The surface this minibinder covers on PncC, a bacterial nicotinamide-nucleotide amidohydrolase, consists of an exposed β-strand, the loop leading into it and neighboring helices. The binder lays its fourth strand alongside the target's, pairing backbone with backbone. All the complexes described here are modeled, and every binding outcome is a prediction drawn from them, with nothing measured.

The target: MDIISINAAEIVTSLKQSGMRICCAESCTGGMIAAAITDIAGSSAVFSRGFVTYSNQAKINMLGVKPETLTLYGAVSGQTVSEMASGAITASEDEADFAVAVSGIAGPDGGTVEKPVGLVYICVLKKGEVGQVTRYVFDGDRLSVRTQTVENALKTIGDLI

The starting binder: MEDREPQYRVIRRDADDRERVLEVYRIEEDGDTLFVILVENGREVWFVFDPDQKRYFEIEPLR

The two are predicted to dock like this:
């Protein structure tokens, strides 16, 4: 069993034991976090929906990310990913206690000096509590950046349950 | 300029009187949201505080 499957199984077990549920908001990972969670048998007890917001307009329309935040800070920022997580909780209609949101530059194009390829922000938010964002710059190609994002998102969720 | 050194001390008190002190190198405000940004284990970590949570913090410059 690979590390992503191990982390996902631990999350499902811990959420079940705690009586809590999770939702996700994905950009650069394109649904890979939701897929990892739903790959675990019994995950429907803790996971009902995820959001793939692969454009700025989708972030605005589905999650209520403020257009001003996207203008001022860009889609790949701590400010945007925190709004994505908060928006996912709201859009879950009281079915989620946790949200994980990710936004990043998987490459090979799209990087700048200030925001290099491999830059990813991950936010984990428990409803009613202080949100936590972590900034990563992952090495490797597009698939490796996306895979490391999934691995670290799941690890962070597990650490904060 | 070198923005990675701690610039602030953020003091958090919870309902059980436990005091957490964070050495923070950057604080940002975006509307009513406060971002407290520090380094843990070599990584940039942001704590995101909504308006209800701001009232539990004291911010002290280190200089």
């Amino acid at each position: 069993m690979d590390i992503i499957s191990i982390n996902a199984a631990e999350i499902v077990t811990s959420l079940k034991q705690s009586g809590m549920r999770i939702c996700c908001a994905e950009s650069c990972t394109g649904g890979m976090i939701a897929a990892a969670i739903t790959d675990i048998a019994g995950s429907s007890a803790v996971f009902s929906r995820g959001f793939v917001t692969y454009s700025n307009q989708a972030k605005i329309n589905m999650l209520g990310v403020k257009p001003e935040t996207l203008t001022l800070y860009g889609a790949v920022s701590g400010q945007t990913v925190s709004e994505m997580a908060s928006g996912a909780i709201t859009a879950s209609e009281d079915e989620a206690d946790f949200a994980v949101a990710v936004s990043g530059i998987a490459g090979p194009d799209g990087g700048t000096v200030e925001k290099p390829v491999g830059l990813v922000y991950i936010c984990v938010l428990k409803k009613g509590e202080v949100g936590q964002v972590t900034r990563y710059v992952f090495d490797g190609d597009r698939l490796s950046v996306r895979t490391q994002t999934v691995e670290n998102a799941l690890k962070t969720i597990g650490d904060l349950i | 300029m070198e923005d990675r050194e701690p610039q602030y001390r953020v003091i958090r008190r919870d309902a059980d009187d436990r005091e957490r002190v964070l050495e923070v190198y950057r604080i940002e405000e975006d509307g009513d949201t406060l971002f407290v940004i520090l380094v843990e284990n070599g990584r940039e970590v942001w704590f995101v505080f909504d308006p209800d949570q701001k009232r539990y913090f004291e911010i002290e410059p280190l200089r």

Each design is compared with the baseline, the best binder so far, and its replacements carry forward only if it becomes the new baseline.

The first design, p.Glu44Leu/p.Val45Ser/p.Val48Lys, is flagged for a large predicted loss of affinity. In the baseline, binder Glu44 and Val48 make backbone hydrogen bonds with target Arg135 and Gly131, Val45 touches target Gln132, and Val48 also rests against target Ser82. The variant cannot be placed reliably. Losing two strand-favoring valines and putting a charge in a snug site may disturb the pairing, though no single replacement can be blamed.

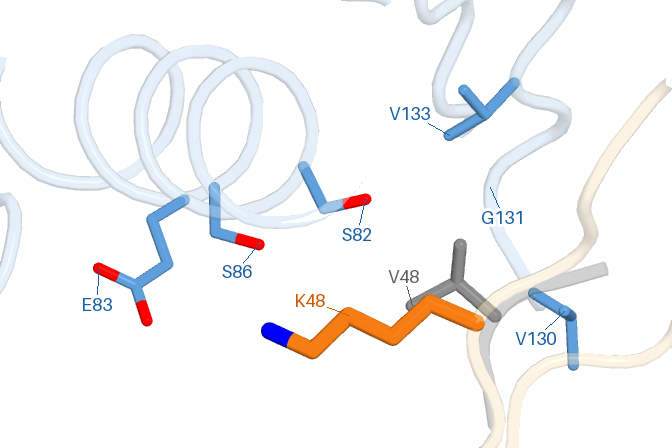
Binder p.Val48Lys near target Ser82, Gly131 and Val133, with the old side chain gray, the new one orange and target residues blue. These views use one predicted model apiece and draw its polar contacts as dashes; the text goes by what most predictions agree on, which may be fewer bonds.

The pair p.Val48Leu/p.Phe49Met is a large loss for predicted binding. Binder Val48 gives up its β-branched shape beside target Ser82, and Phe49 gives up the ring that meets target Val130. Again no dependable complex emerges, suggesting that hydrophobicity alone is not enough along this strand.

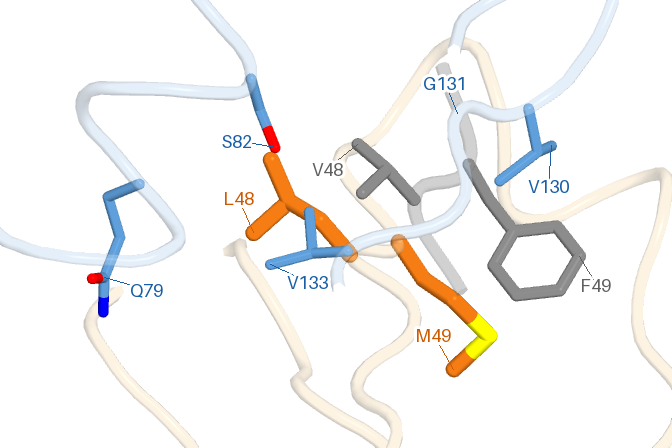
Binder p.Val48Leu/p.Phe49Met with target Ser82, Val130 and Gly131.

For p.Val45Ile/p.Phe47Val, the prediction is impaired binding. Binder Ile45 keeps target Gln132 and reaches Thr134 too, but Val47 touches only target Val130, where phenylalanine spanned Val130 and Gln132. The lost ring may outweigh the added reach, although neither replacement is tried alone.

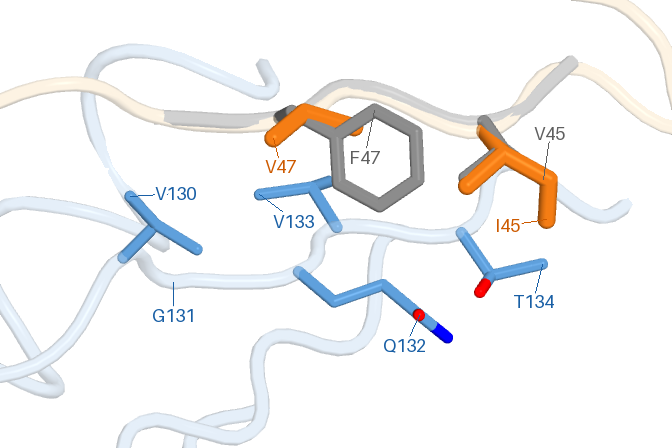
Binder p.Val45Ile/p.Phe47Val with target Val130, Gln132 and Thr134.

Given p.Arg12Phe, the binder is expected to bind better. Arg12, on its first strand, has no lasting contact, whereas Phe12 settles against target Val130. Binder Ala15 also gains target Glu129, while Phe47 lets go of target Gln132. A third ring joining binder Phe47 and Phe49 plausibly buries the target's valine more fully. This becomes the baseline.

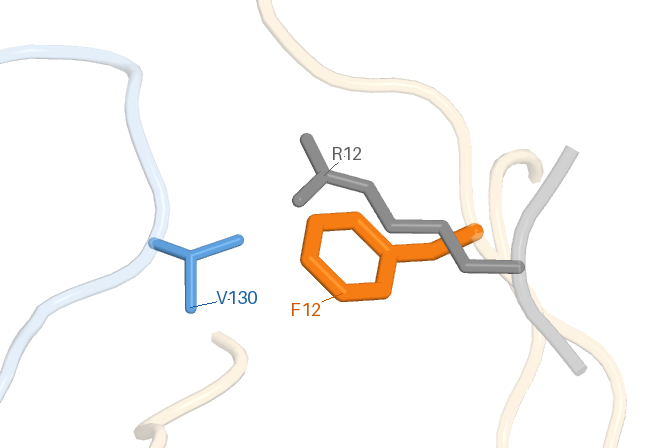
Binder p.Arg12Phe beside target Val130.

For predicted binding, p.Glu29Ile/p.Phe35Tyr/p.Glu44Pro is severely detrimental, and the binder's position becomes uncertain. In the baseline, its Glu29 grazes target Tyr73, Phe35 lies against target Gln79, and Glu44 holds target Arg135 by both backbone hydrogen bonding and a salt bridge. Proline has neither an amide hydrogen nor a charge, making it the likeliest culprit.

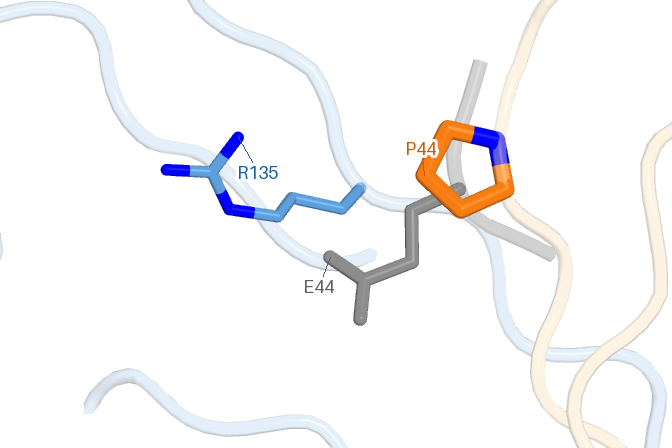
Binder p.Glu44Pro opposite target Arg135.

Alone, p.Phe35Tyr is flagged as making little predicted difference to affinity. Either ring, on the binder's third strand, lies against target Gln79, and a new salt bridge from binder Arg55 to target Glu129 brings no evident benefit. This points toward the other two replacements in the previous design. The baseline keeps phenylalanine.

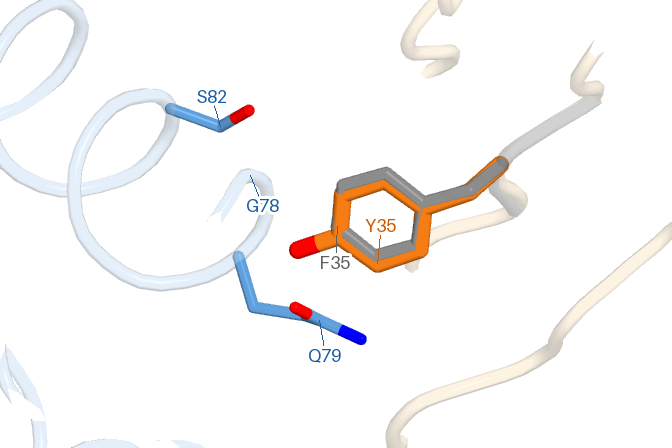
Binder p.Phe35Tyr with target Gly78, Gln79 and Ser82.

The combination p.Glu28Asp/p.Glu29Asp/p.Gln53Arg is predicted to be roughly binding-neutral. The shorter binder acids lose a hydrogen bond to target Gln79 and a faint touch on Tyr73. Binder Arg53 merely brushes target Gly128, where glutamine hydrogen-bonded to the backbone of that loop. A new salt bridge between binder Asp32 and target Lys66 may compensate, or these exposed bonds may be worth little.

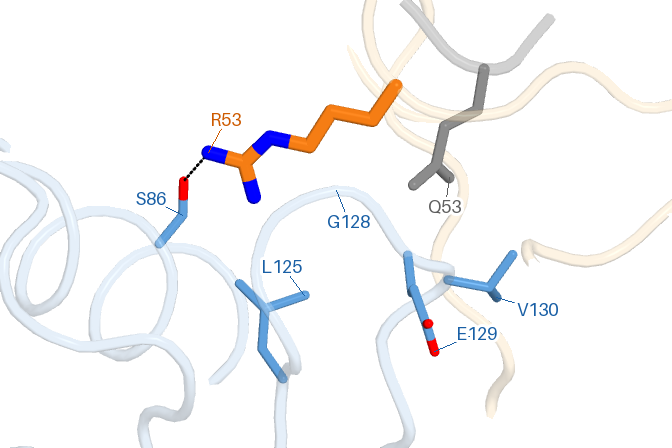
Binder p.Gln53Arg with target Gly128, Glu129 and Val130.

With p.Glu28Lys, modeled binding is essentially unaltered. On the binder's second strand, lysine only skims target Gln79, to which glutamate was hydrogen-bonded. Since even a charge reversal is tolerated, that bond appears dispensable, perhaps because water serves the glutamine equally well.

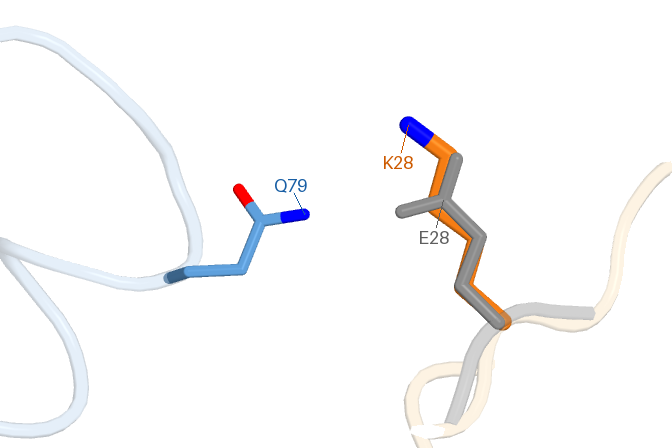
Binder p.Glu28Lys near target Gln79.

If the binder is given p.Phe35Ala, it is predicted to bind about as before. Alanine cannot reach target Gln79, and contacts shuffle along the paired strand, with binder Phe47 taking over target Gln132 from Val45. The ring seems to contribute little in this baseline, which stays unchanged.

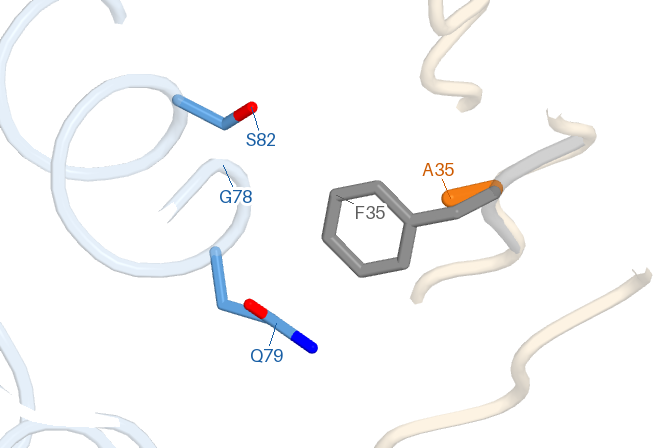
Binder p.Phe35Ala with target Gly78, Gln79 and Ser82.

For binding, p.Ala15Ser/p.Glu28Ile/p.Asp52Glu is computed to be beneficial. Ser15, in the loop after the binder's first strand, keeps alanine's contact with target Glu129 and adds a hydrogen bond. Binder Ile28 trades the bond to target Gln79 for a glancing touch, and position 52 stays clear of the target. The serine's hydroxyl is a plausible explanation, but its effect is not isolated. All three enter the baseline.

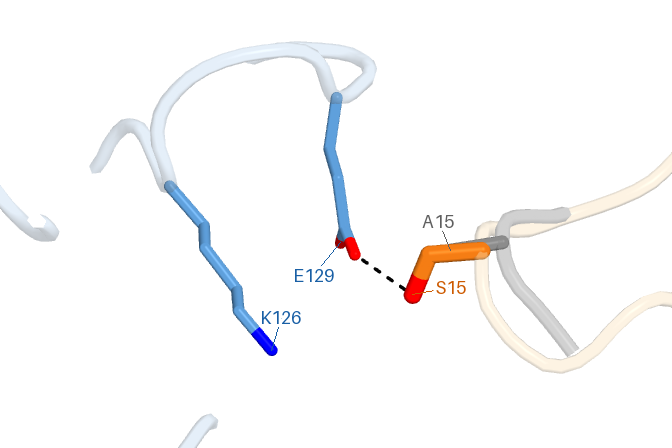
Binder p.Ala15Ser with target Lys126 and Glu129.

The flag on p.Phe12Val/p.Phe49His is a steep predicted drop in affinity. Binder Val12 still meets target Val130, but the more polar His49 does not, and Gln53 no longer nestles against that loop. Binder Asp14 also ends up near the like-charged target Glu129. Thinning the hydrophobic cover on Val130 from two sides probably accounts for much of the damage.

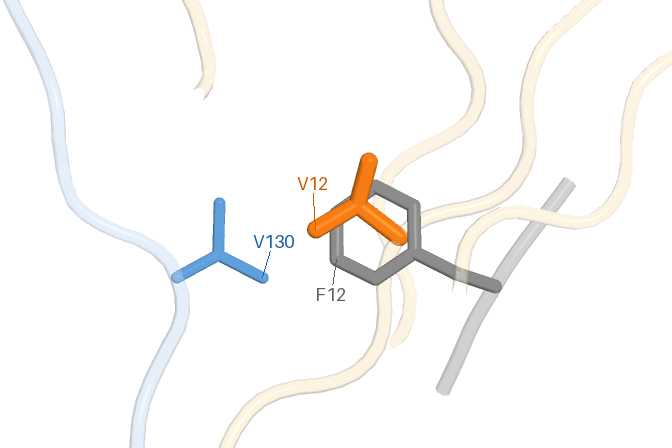
Binder p.Phe12Val beside target Val130.

The pair p.Asp16His/p.Asp30His is a predicted gain for binding. Binder Asp16 had no regular partner, while His16 hydrogen-bonds to the backbone of the target's C-terminal Ile161. Binder Asp30 touched target Tyr73 but sat near the negative Glu83; His30 spreads across target Glu68, Thr69, Tyr73 and Gln79, hydrogen-bonding to Thr69. Elsewhere, binder Arg55 gains a salt bridge to target Glu129 as Ser15 loses its hydrogen bond there. Swapping acids for polar rings seems to suit these acidic surroundings, and both histidines join the baseline, sharing the credit.

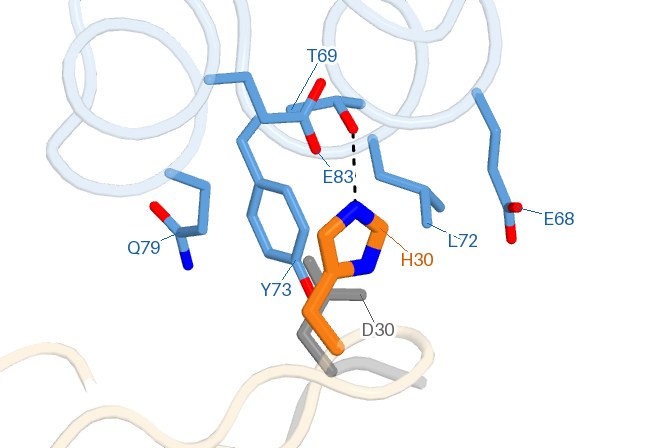
Binder p.Asp30His with target Glu68, Thr69, Tyr73, Gln79 and Glu83.

For p.Phe12Arg/p.His16Gly/p.Glu29Tyr, the prediction is badly impaired binding. Binder Arg12 does touch target Val130 this time, but presumably covers it less well than a ring. Binder Gly16 loses the bond to target Ile161, and Tyr29 is as marginal to target Tyr73 as glutamate was. Binder Ser15 and Arg55 also release target Glu129. The loss is consistent with undoing parts of two earlier gains.

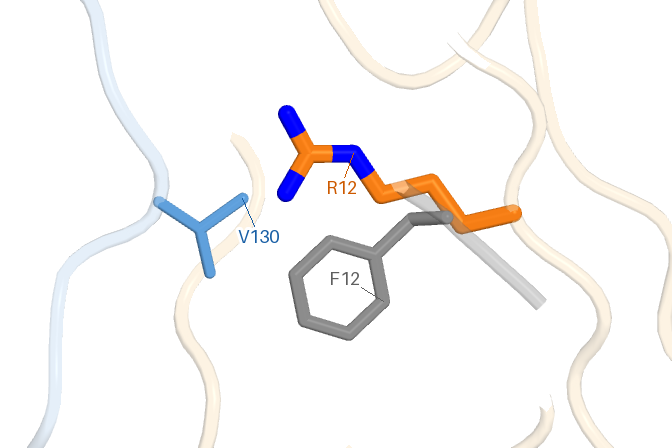
Binder p.Phe12Arg beside target Val130.

Given p.Glu29Lys, the binder is expected to bind better. Its Glu29 only grazed target Tyr73, and Lys29 has no persistent partner, although binder His16 now also leans on target Leu160. Local contacts do not explain the gain; a less negative binder may simply suit the target's acidic surface. The lysine is carried forward.

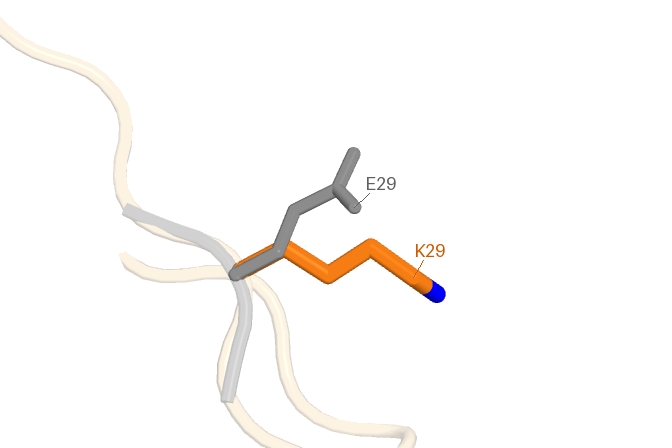
Binder p.Glu29Lys, with no target residue close enough to draw.

Revisited on this baseline, p.Phe35Tyr is approximately neutral for predicted binding. The binder's ring now covers both target Gln79 and Ser82, with or without a hydroxyl. Phenylalanine stays.

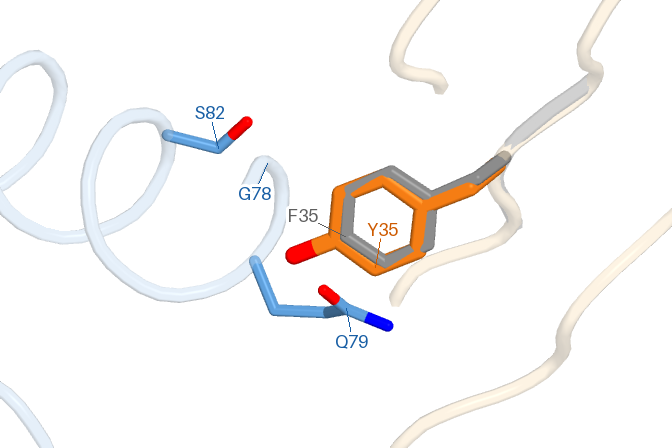
Binder p.Phe35Tyr with target Gly78, Gln79 and Ser82.

The replacement p.Phe35Leu is flagged for a predicted loss of affinity. Leucine leaves target Gln79 and scarcely reaches Ser82. Binder His30 gains a hydrogen bond to target Glu83, but His16 slips off target Leu160 and Gln53 off Val130. Because alanine was tolerated earlier, size alone is no explanation: the ring may matter more in this baseline, or leucine may fit awkwardly.

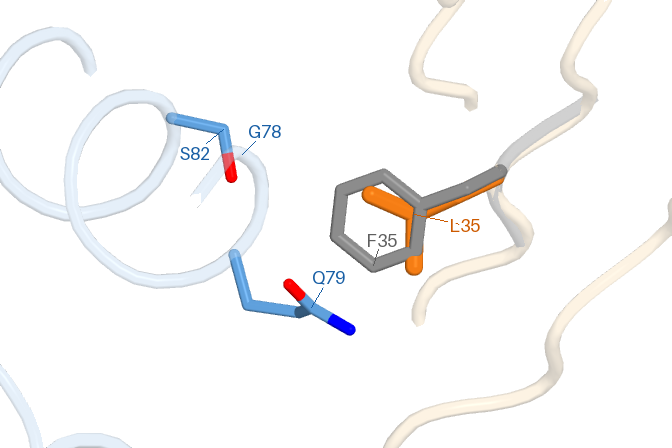
Binder p.Phe35Leu with target Gly78, Gln79 and Ser82.

The replacement p.Asp14Leu is a large loss for predicted binding. Asp14, on the binder's first strand, has only slight contact with target Glu129, and leucine has none that lasts. The damage appears next door, where binder Ser15 loses target Glu129 and His16 loses Leu160 and Ile161. The aspartate may help shape the loop that presents them.

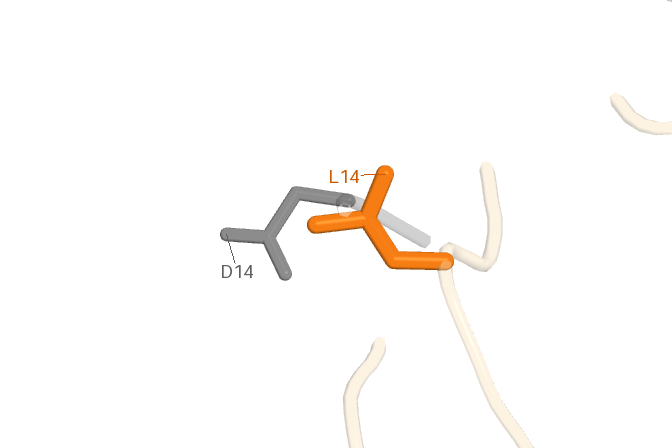
Binder p.Asp14Leu, with no target residue close enough to draw.

The best design overall carries p.Arg12Phe/p.Ala15Ser/p.Asp16His/p.Glu28Ile/p.Glu29Lys/p.Asp30His/p.Asp52Glu. Its interface is modeled with confidence, and it is predicted to bind far better than the starting binder.

Its sequence: MEDREPQYRVIFRDSHDRERVLEVYRIIKHGDTLFVILVENGREVWFVFDPEQKRYFEIEPLR

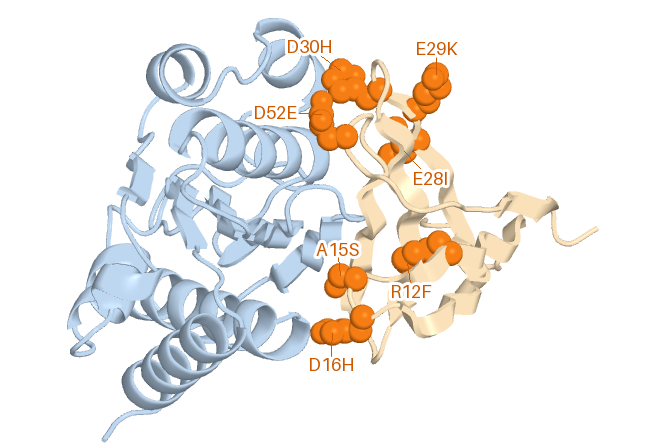
The whole final complex, with the target pale blue, the binder pale orange and side chains that differ from the start as orange spheres.

Against this target, the predictions favor an intact paired strand, with binder Glu44, Trp46 and Val48 bonded to the backbone of target Arg135, Val133 and Gly131. Trp46, never varied, also reaches target Gly78, Gln79 and Tyr121. Around target Val130, they favor aromatic rings at binder positions 12, 47 and 49.

At the edges, they favor the histidine pair, with binder His16 at the target's C-terminus and His30 by target Thr69 and Tyr73, along with lysine at binder position 29. Binder Ser15 and Arg55 attend to target Glu129. Binder position 35 takes phenylalanine or tyrosine, and position 28 is permissive.

The predictions argue against leucine at binder positions 14 and 35 and, on the evidence of combined replacements, against proline in the paired strand, longer side chains in place of Val48, and smaller or polar residues around target Val130.